# Fitting a helical minibinder to a Bacillus 8-oxo-dGTP diphosphatase

The binder covers a surface of Bacillus 8-oxo-dGTP diphosphatase where aromatic side chains on strands lie between a partly hydrophobic loop and a rim of polar amides. An 87-residue minibinder meets this surface mainly with helices 3 and 4 and their neighboring loops.

Target sequence: MYNQTLCFIRKDNEILMLNREKAPLQGLWNGVGGKMIETETPMACILREIEEETGLHLTEKEVTYKGTLSWTSDSTNFDGLYLFTANLPAHISYHTPKKVAEGILDWKHSSWILSKENRGINALTKHFLPTVLQDESIYDHTSVFDNNQLAHYEQKIHVNMK

Starting binder: HRLRRFRRDLRAYLRREAAAGDPAMRALAAAVYELLEEDPDFDASDLAMWLVYQAEVQGSPTPEERALMQWLTDWQRRMNEEEARRQ

This is the structural model for those sequences.
């Protein structure tokens, strides 16, 4: 059981990104999300976090589970997070840039987000985000850090084992 | 409990290492104290990601950042082992 959620809210070829006010990754662009509270399901958490951070009242119908991201450092398992995408309904207008308590929200084109030269997005996000945005399958993403640096990244299609 | 224990143990580690007199370690400790003060929910996973990002920006971790990550992974391993024993 991981304790965090992260969602990339989409409209056309743009993603609603948050320039983070707080560490970690302060000043970088990421999805919206946050830590689960006791007894909260991952879906309940991300719907709550979307409303808190953006004011958008999305439901399960707009939100799609995309899998997990976990990490280890020096062979020790840390936490992970549940990954989601959402499609903003066509009838909803959401104007940016918008200053909120958590930072600055802005629509960013996916090509800008995924550019190799983009230093406003951290390296780990650039590894998993293309699959999250472009592939219909659910993936388990694994990152391994060694000496504070990303040493290995892999993704595997999530297999629902009974 | 786990968050409170992490923040307590982290502060104790930073105090010990800063007392050893290394100016670079004192600067790192000051930076981490600010993170803890700004976010009462700042946890072990947050610190791990922060250290990774410092290394990305710098091209490599400093010795003090490597030492802090080593402490953090040892701390996390101990917590994981304690939880496993309760089950």
């Amino acid at each position: 059981m991981y304790n965090q959620t992260l969602c990339f809210i989409r409209k056309d070829n743009e993603i609603l990104m948050l320039n983070r006010e707080k560490a970690p990754l302060q000043g970088l662009w990421n999805g919206v999300g946050g830590k689960m509270i006791e007894t909260e399901t991952p879906m309940a958490c991300i719907l709550r976090e979307i409303e808190e951070e953006t004011g958008l009242h999305l439901t399960e119908k707009e939100v799609t589970y995309k899998g997990t991201l976990s990490w280890t450092s020096d062979s020790t398992n840390f936490d992970g997070l549940y990954l989601f995408t959402a499609n903003l309904p066509a009838h909803i207008s959401y104007h940016t840039p918008k200053k909120v308590a958590e930072g600055i929200l802005d629509w960013k084109h996916s090509s800008w987000i995924l550019s190799k030269e983009n230093r406003g997005i951290n390296a780990l996000t650039k590894h998993f985000l293309p699959t999250v945005l472009q592939d219909e399958s659910i993936y388990d993403h694994t990152s391994v850090f060694d000496n504070n640096q990303l040493a290995h990244y892999e993704q595997k299609i999530h297999v629902n084992m009974k | 409990h786990r968050l409170r224990r992490f923040r307590r143990d982290l502060r104790a580690y930073l105090r010990r290492e800063a007392a050893a007199g290394d100016p670079a370690m004192r600067a790192l400790a000051a930076a981490v104290y600010e993170l803890l003060e700004e976010d009462p929910d700042f946890d072990a996973s947050d610190l791990a990601m922060w250290l990774v990002y410092q290394a990305e920006v710098q091209g490599s971790p400093t010795p003090e950042e490597r030492a802090l990550m080593q402490w953090l992974t040892d701390w996390q391993r101990r917590m994981n082992e304690e939880e496993a024993r309760r089950q």

All structures and binding effects here are computed estimates that only experiments could confirm. Mutations are always in the binder, and each mutant is made from the running best and compared with it.

## Helix 3

Problem: Binder L51 only grazes the target's N148. What does L51I do?

Solution: Predicted binding is unchanged. The isoleucine packs against N148, while binder P61 and R66 lose their packing on the target's N147, so the changes may offset each other. The starting design remains the running best.

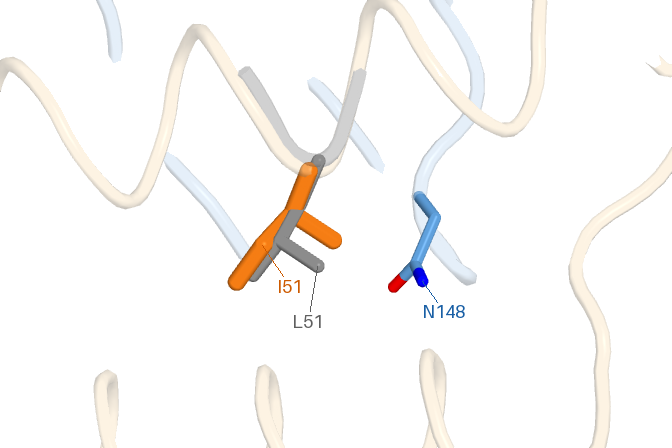
L51I beside target N148, with the old side chain in gray, the new one in orange and target residues in blue. The close-ups each come from a single predicted structure, whose polar contacts are dashed; the discussion ignores those that don't recur across predictions.

Problem: Binder S45 hydrogen-bonds to the target's W71. How does S45E fare?

Solution: It comes out level in the prediction and is not kept. Glutamate retains that bond, packs on the target's W71, F78 and D79, and bonds to the D79 backbone. Its negative charge also lies near that of D79, which may cancel the benefit.

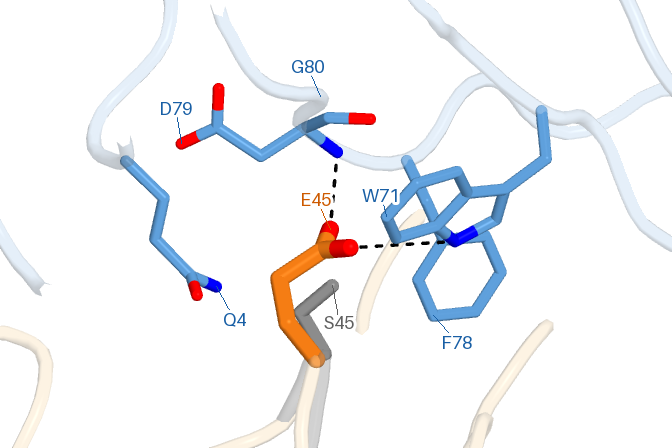
S45E among target Q4, W71, F78 and D79.

Problem: Binder Y53 rests on the target's L25 and L28. What follows from Y53W?

Solution: The result is a large predicted loss, and tyrosine stays. Tryptophan touches the target's L25 and N122 but leaves L28. Elsewhere, binder S45 trades its bond to target W71 for bonds to N3 and Q4, and binder E65 loses its bond to target N148. The larger ring probably forces the binder into a different position.

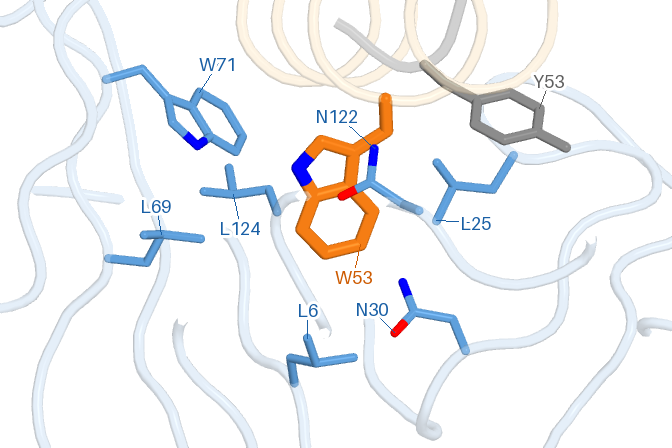
Y53W near target L25, W71, N122 and L124, with the old binder overlaid on the new pose.

## Across the helices and their loops

Problem: Binder E65 bonds through its backbone to the target's N148, and binder T73 lies against the target's S73 and F78. What happens with E65N and T73V together?

Solution: Predicted binding holds steady, so neither is kept. The asparagine hardly reaches N148, while valine keeps threonine's partners and adds target D74. Added packing may balance lost hydrogen bonds, which include those from binder S45 and E56.

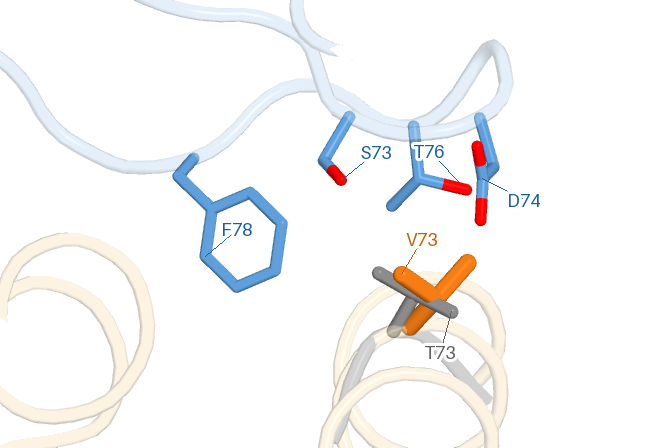
T73V with target S73, D74, T76 and F78.

Problem: Binder D39 skims the target's A23, and binder A55 sits against the target's N148. What is the effect of D39E with A55S?

Solution: The pair is expected neither to help nor to hurt, and is set aside. The longer glutamate reaches target K22, without forming a salt bridge, and serine packs on N148 as alanine does. Binder E56 and T73 give up contacts, possibly offsetting the added reach.

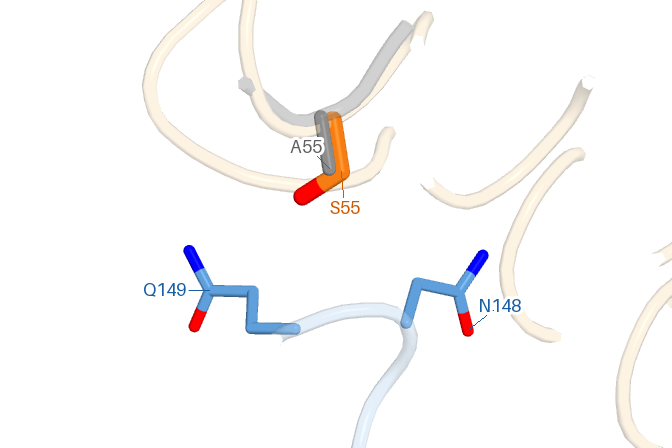
A55S beside target N148 and Q149.

Problem: Binder V52 packs on the target's F145. How does V52M fare when combined with D39E, again replacing the aspartate that skims target A23?

Solution: There is no clear predicted gain or loss, and the running best stands. Glutamate again meets target K22, and methionine spans the target's F145 and W71. Evidently, touching more residues does not guarantee a better prediction.

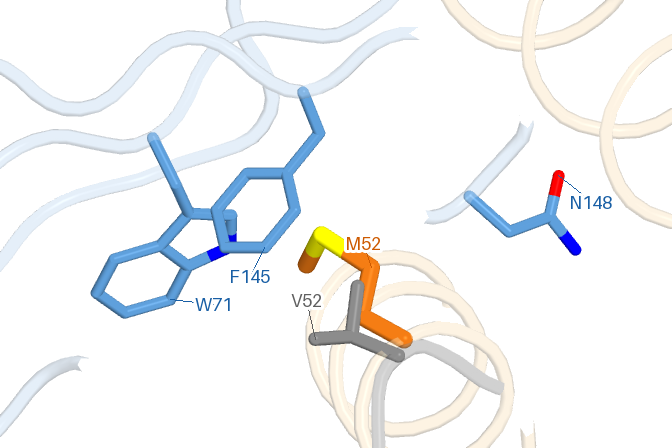
V52M with target W71, F145 and N148.

Problem: Binder Y53 lies on the target's L25 and L28, while binder V57 has no lasting target contact. What do Y53V and V57I do together?

Solution: Predicted binding is improved, and this mutant becomes the running best. Valine keeps the L28 contact, the backbone of I57 bonds to target R119, and binder W50 now packs on target P24. A smaller residue at 53 may let the helix settle against the target's loop, but neither mutation is tested alone, so the credit belongs to the pair.

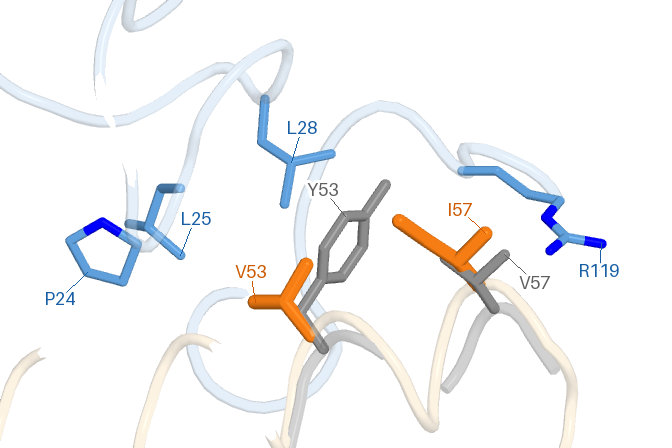
Y53V and V57I with target P24, L25, L28 and R119.

## Helix 4 and the leucine patch

Problem: Binder Q70 lightly brushes the target's D74. Does Q70E make a difference?

Solution: The prediction scarcely moves, and glutamine stays. Glutamate makes no persistent target contact, so its charge probably remains too far from D74 to matter.

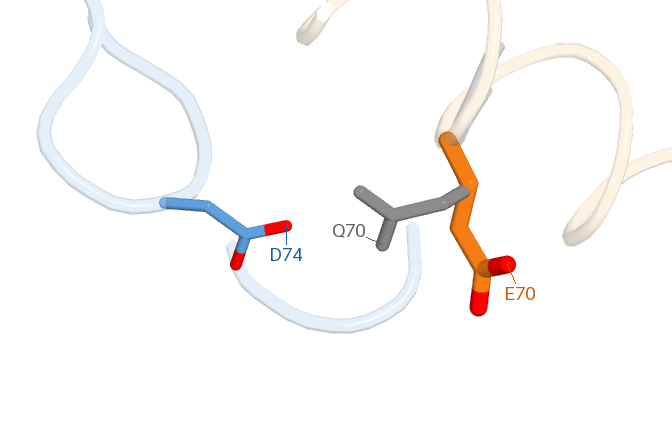
Q70E near target D74.

Problem: Binder R77 makes only glancing contact with the target's T76. What about R77K?

Solution: Predicted binding is unchanged, and the mutation is dropped. Lysine keeps both the positive charge and the faint contact, which suggests that this peripheral position accepts either side chain.

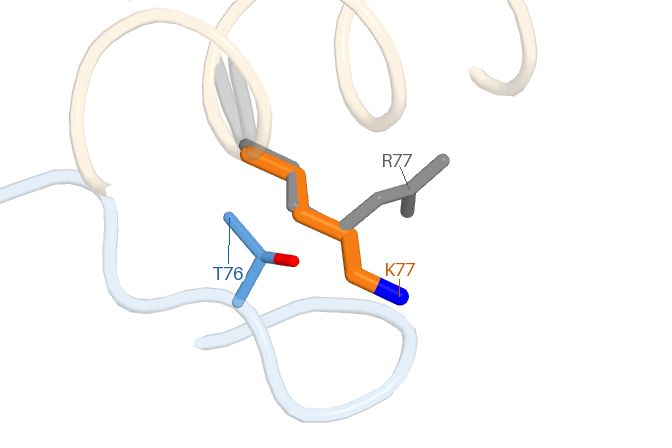
R77K near target T76.

Problem: Binder V53 packs on the target's L28, and binder N80 bonds to the backbone of the target's N77. How does V53A with N80M compare?

Solution: This mutant comes out behind in the prediction and is discarded. Alanine leaves L28 and only grazes the target's P24 and L25. Methionine, which has no amide group, loses the N77 bond. Either the missing hydrophobic contact or the missing hydrogen bond could be responsible, or both.

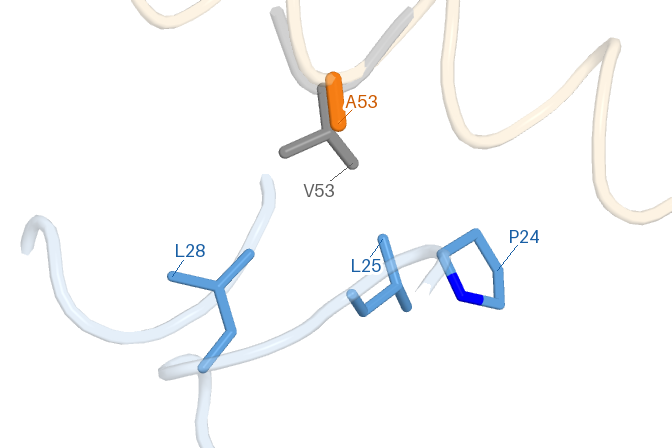
V53A with target P24, L25 and L28.

Problem: Binder L72 leans on the target's F78. What does L72V change?

Solution: Predicted binding stays about the same, and leucine is retained. Valine still reaches F78, and binder T73 now touches the ring too. A shorter aliphatic side chain appears sufficient here.

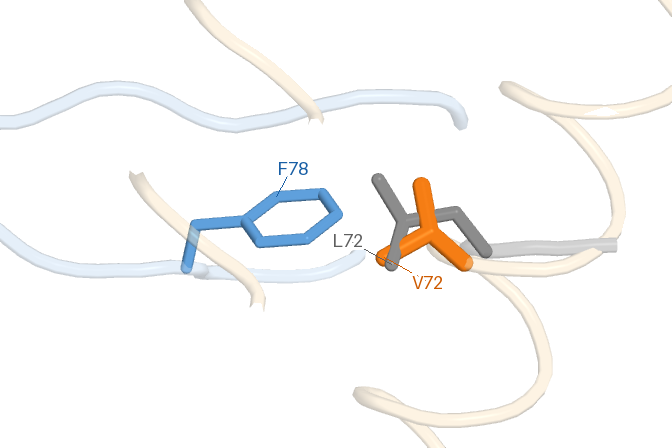
L72V against target F78.

## The target segment from F145 to Q149

Problem: Binder V52 contacts the target's F145. What is the outcome of V52N?

Solution: The mutant draws level with the running best in the prediction and is not adopted. Asparagine still packs on F145 despite being polar. Since methionine is also tolerated in an earlier pair, position 52 seems undemanding, perhaps because it borders the polar rim.

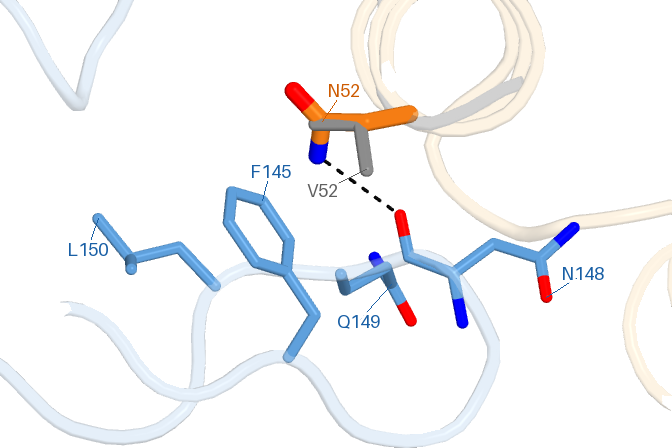
V52N with target F145, N148, Q149 and L150.

Problem: Binder L51 is just within reach of the target's N148, and binder P61 nestles against this same rim. What happens with L51F and P61Y?

Solution: The pair is predicted to impair binding severely and is rejected. Phenylalanine finds no stable target contact, and tyrosine packs only on N148. Binder G59 and E65 lose their backbone bonds to target Q149 and N148, and binder S45 switches from target W71 to D79. Removing the rigid proline may reshape the loop, or the added bulk may displace the helices; this mutant cannot separate the two.

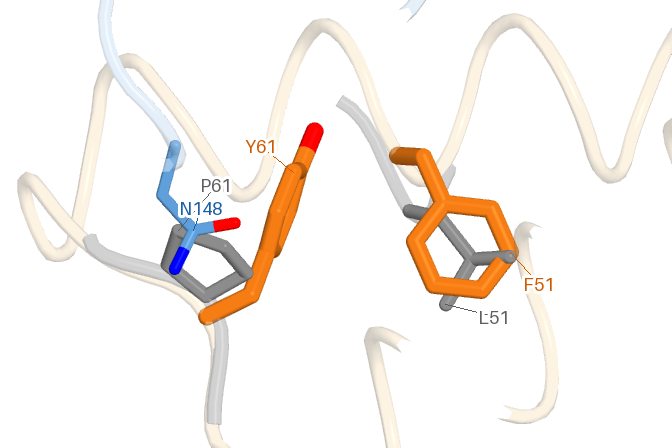
L51F and P61Y near target N148, with the old binder overlaid on the new pose.

## Around the target's F78

Problem: Binder L72 packs on the target's F78, and binder N80 hydrogen-bonds to the target's N77 backbone. How do L72W and N80Q fare together?

Solution: Predicted binding is reduced, so both are left behind. Tryptophan leaves F78 and merely brushes target S73, while glutamine fails to keep the N77 bond. Binder S45 and T73 also lose their bonds to target W71 and S73. The ring may be too bulky or the amide too long, and the paired change leaves the cause open.

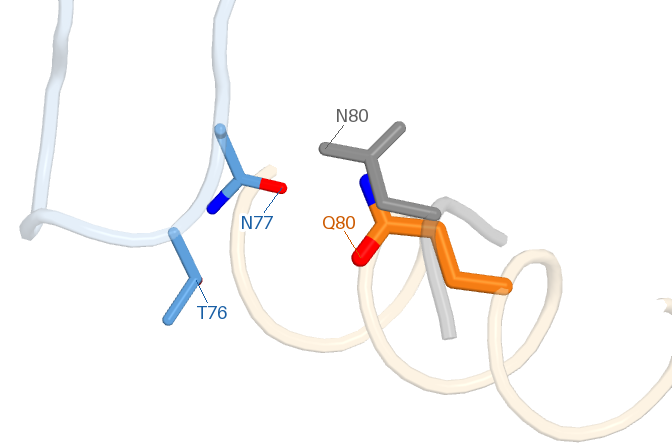
N80Q beside target T76 and N77.

Problem: Binder Q76 lies across the target's T76 and F78. What does Q76T do?

Solution: It is neutral in the prediction and goes no further. Threonine packs on the same residues. Binder R77 gains a bond to the target's D74 backbone as binder T73 loses its bond to target S73, plausibly an even trade.

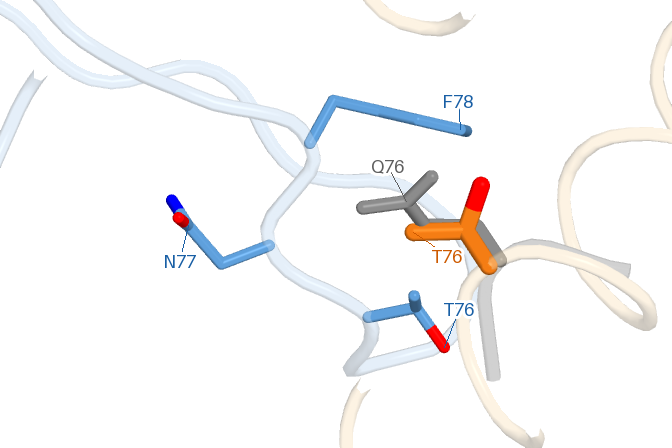
Q76T with target T76, N77 and F78.

Problem: Binder A48 touches the target's F78. What is the effect of A48M?

Solution: The mutation brings a predicted gain and joins the running best. Methionine keeps F78 and extends to the target's W71, T72, S73 and F145. Its flexible, nonpolar chain probably fills space among the aromatic rings that alanine leaves empty. As the only mutation here, it can take the credit.

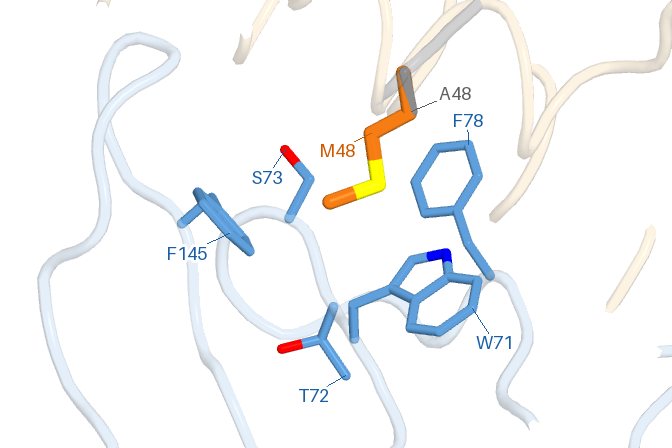
A48M among target W71, T72, S73, F78 and F145.

## The amide rim

Problem: Binder S60 has only a slight contact with the target's Q149. Does S60A matter?

Solution: Predicted binding is essentially the same, and serine stays. Alanine grazes Q149 in the same way, suggesting that the hydroxyl contributes little to the interface.

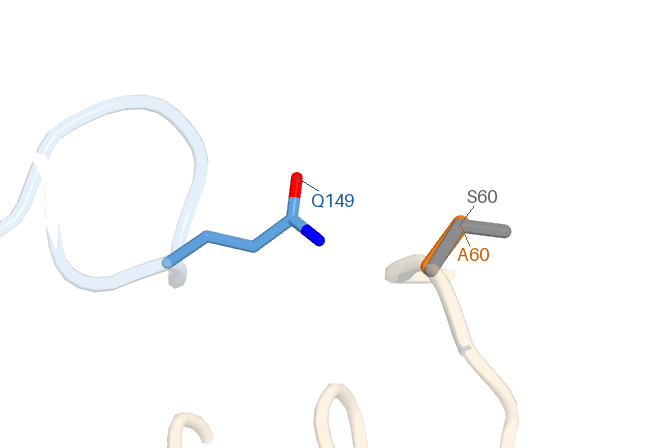
S60A near target Q149.

Problem: Binder D22 has no regular target partner, and binder R66 skirts the target's N147 and N148. What comes of D22S with R66Q?

Solution: The pair comes out neither ahead nor behind in the prediction and is not carried forward. Serine also has no steady target contact, while glutamine packs on N147 and hydrogen-bonds to it. Binder Q76 loses its bond to the target's N77 backbone, which may offset the new one.

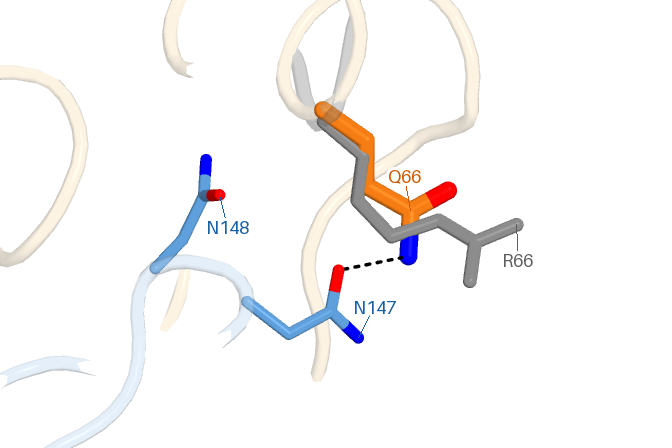
R66Q with target N147 and N148.

## The whole interface

The best design carries A48M, Y53V and V57I. It comes out far ahead of the start in the prediction, and its interface is modelled with confidence, although the bond from binder I57 to target R119 is not among its final contacts.

Final binder: HRLRRFRRDLRAYLRREAAAGDPAMRALAAAVYELLEEDPDFDASDLMMWLVVQAEIQGSPTPEERALMQWLTDWQRRMNEEEARRQ

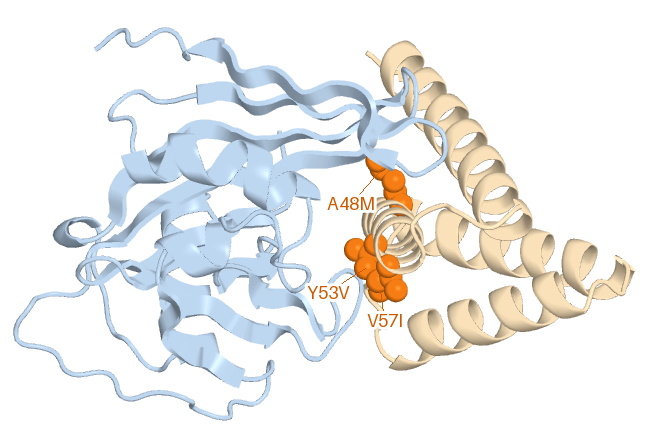
The final complex, with the target in pale blue, the binder in pale orange and the side chains that differ from the start as orange spheres.

The predictions favor a binder that fills the target's aromatic patch of W71, F78 and F145 with nonpolar side chains. Methionine at binder position 48 has the clearest support, flanked by M49 and an aliphatic residue at 72. Against the target's L28, the predictions favor a compact hydrophobic residue at 53, with valine supported in combination with isoleucine at 57.

Polar contacts frame this core in the model. Binder D43 and D46 form salt bridges with target K35, binder S45 bonds to target W71, and binder E56 and N80 bond to the backbones of target A123 and N77. Around binder P61, the backbones of G59 and E65 engage the target's amide rim. The predictions favor keeping this frame, while tolerating the substitutions tried at binder positions 52, 60, 70, 76 and 77.

They argue against tryptophan at binder position 53 and, with the blame less certain, against aromatic rings at 51, 61 or 72, alanine at 53 and replacement of N80. On this target, added size is predicted to help where there seems to be room to fill and the surrounding hydrogen bonds survive.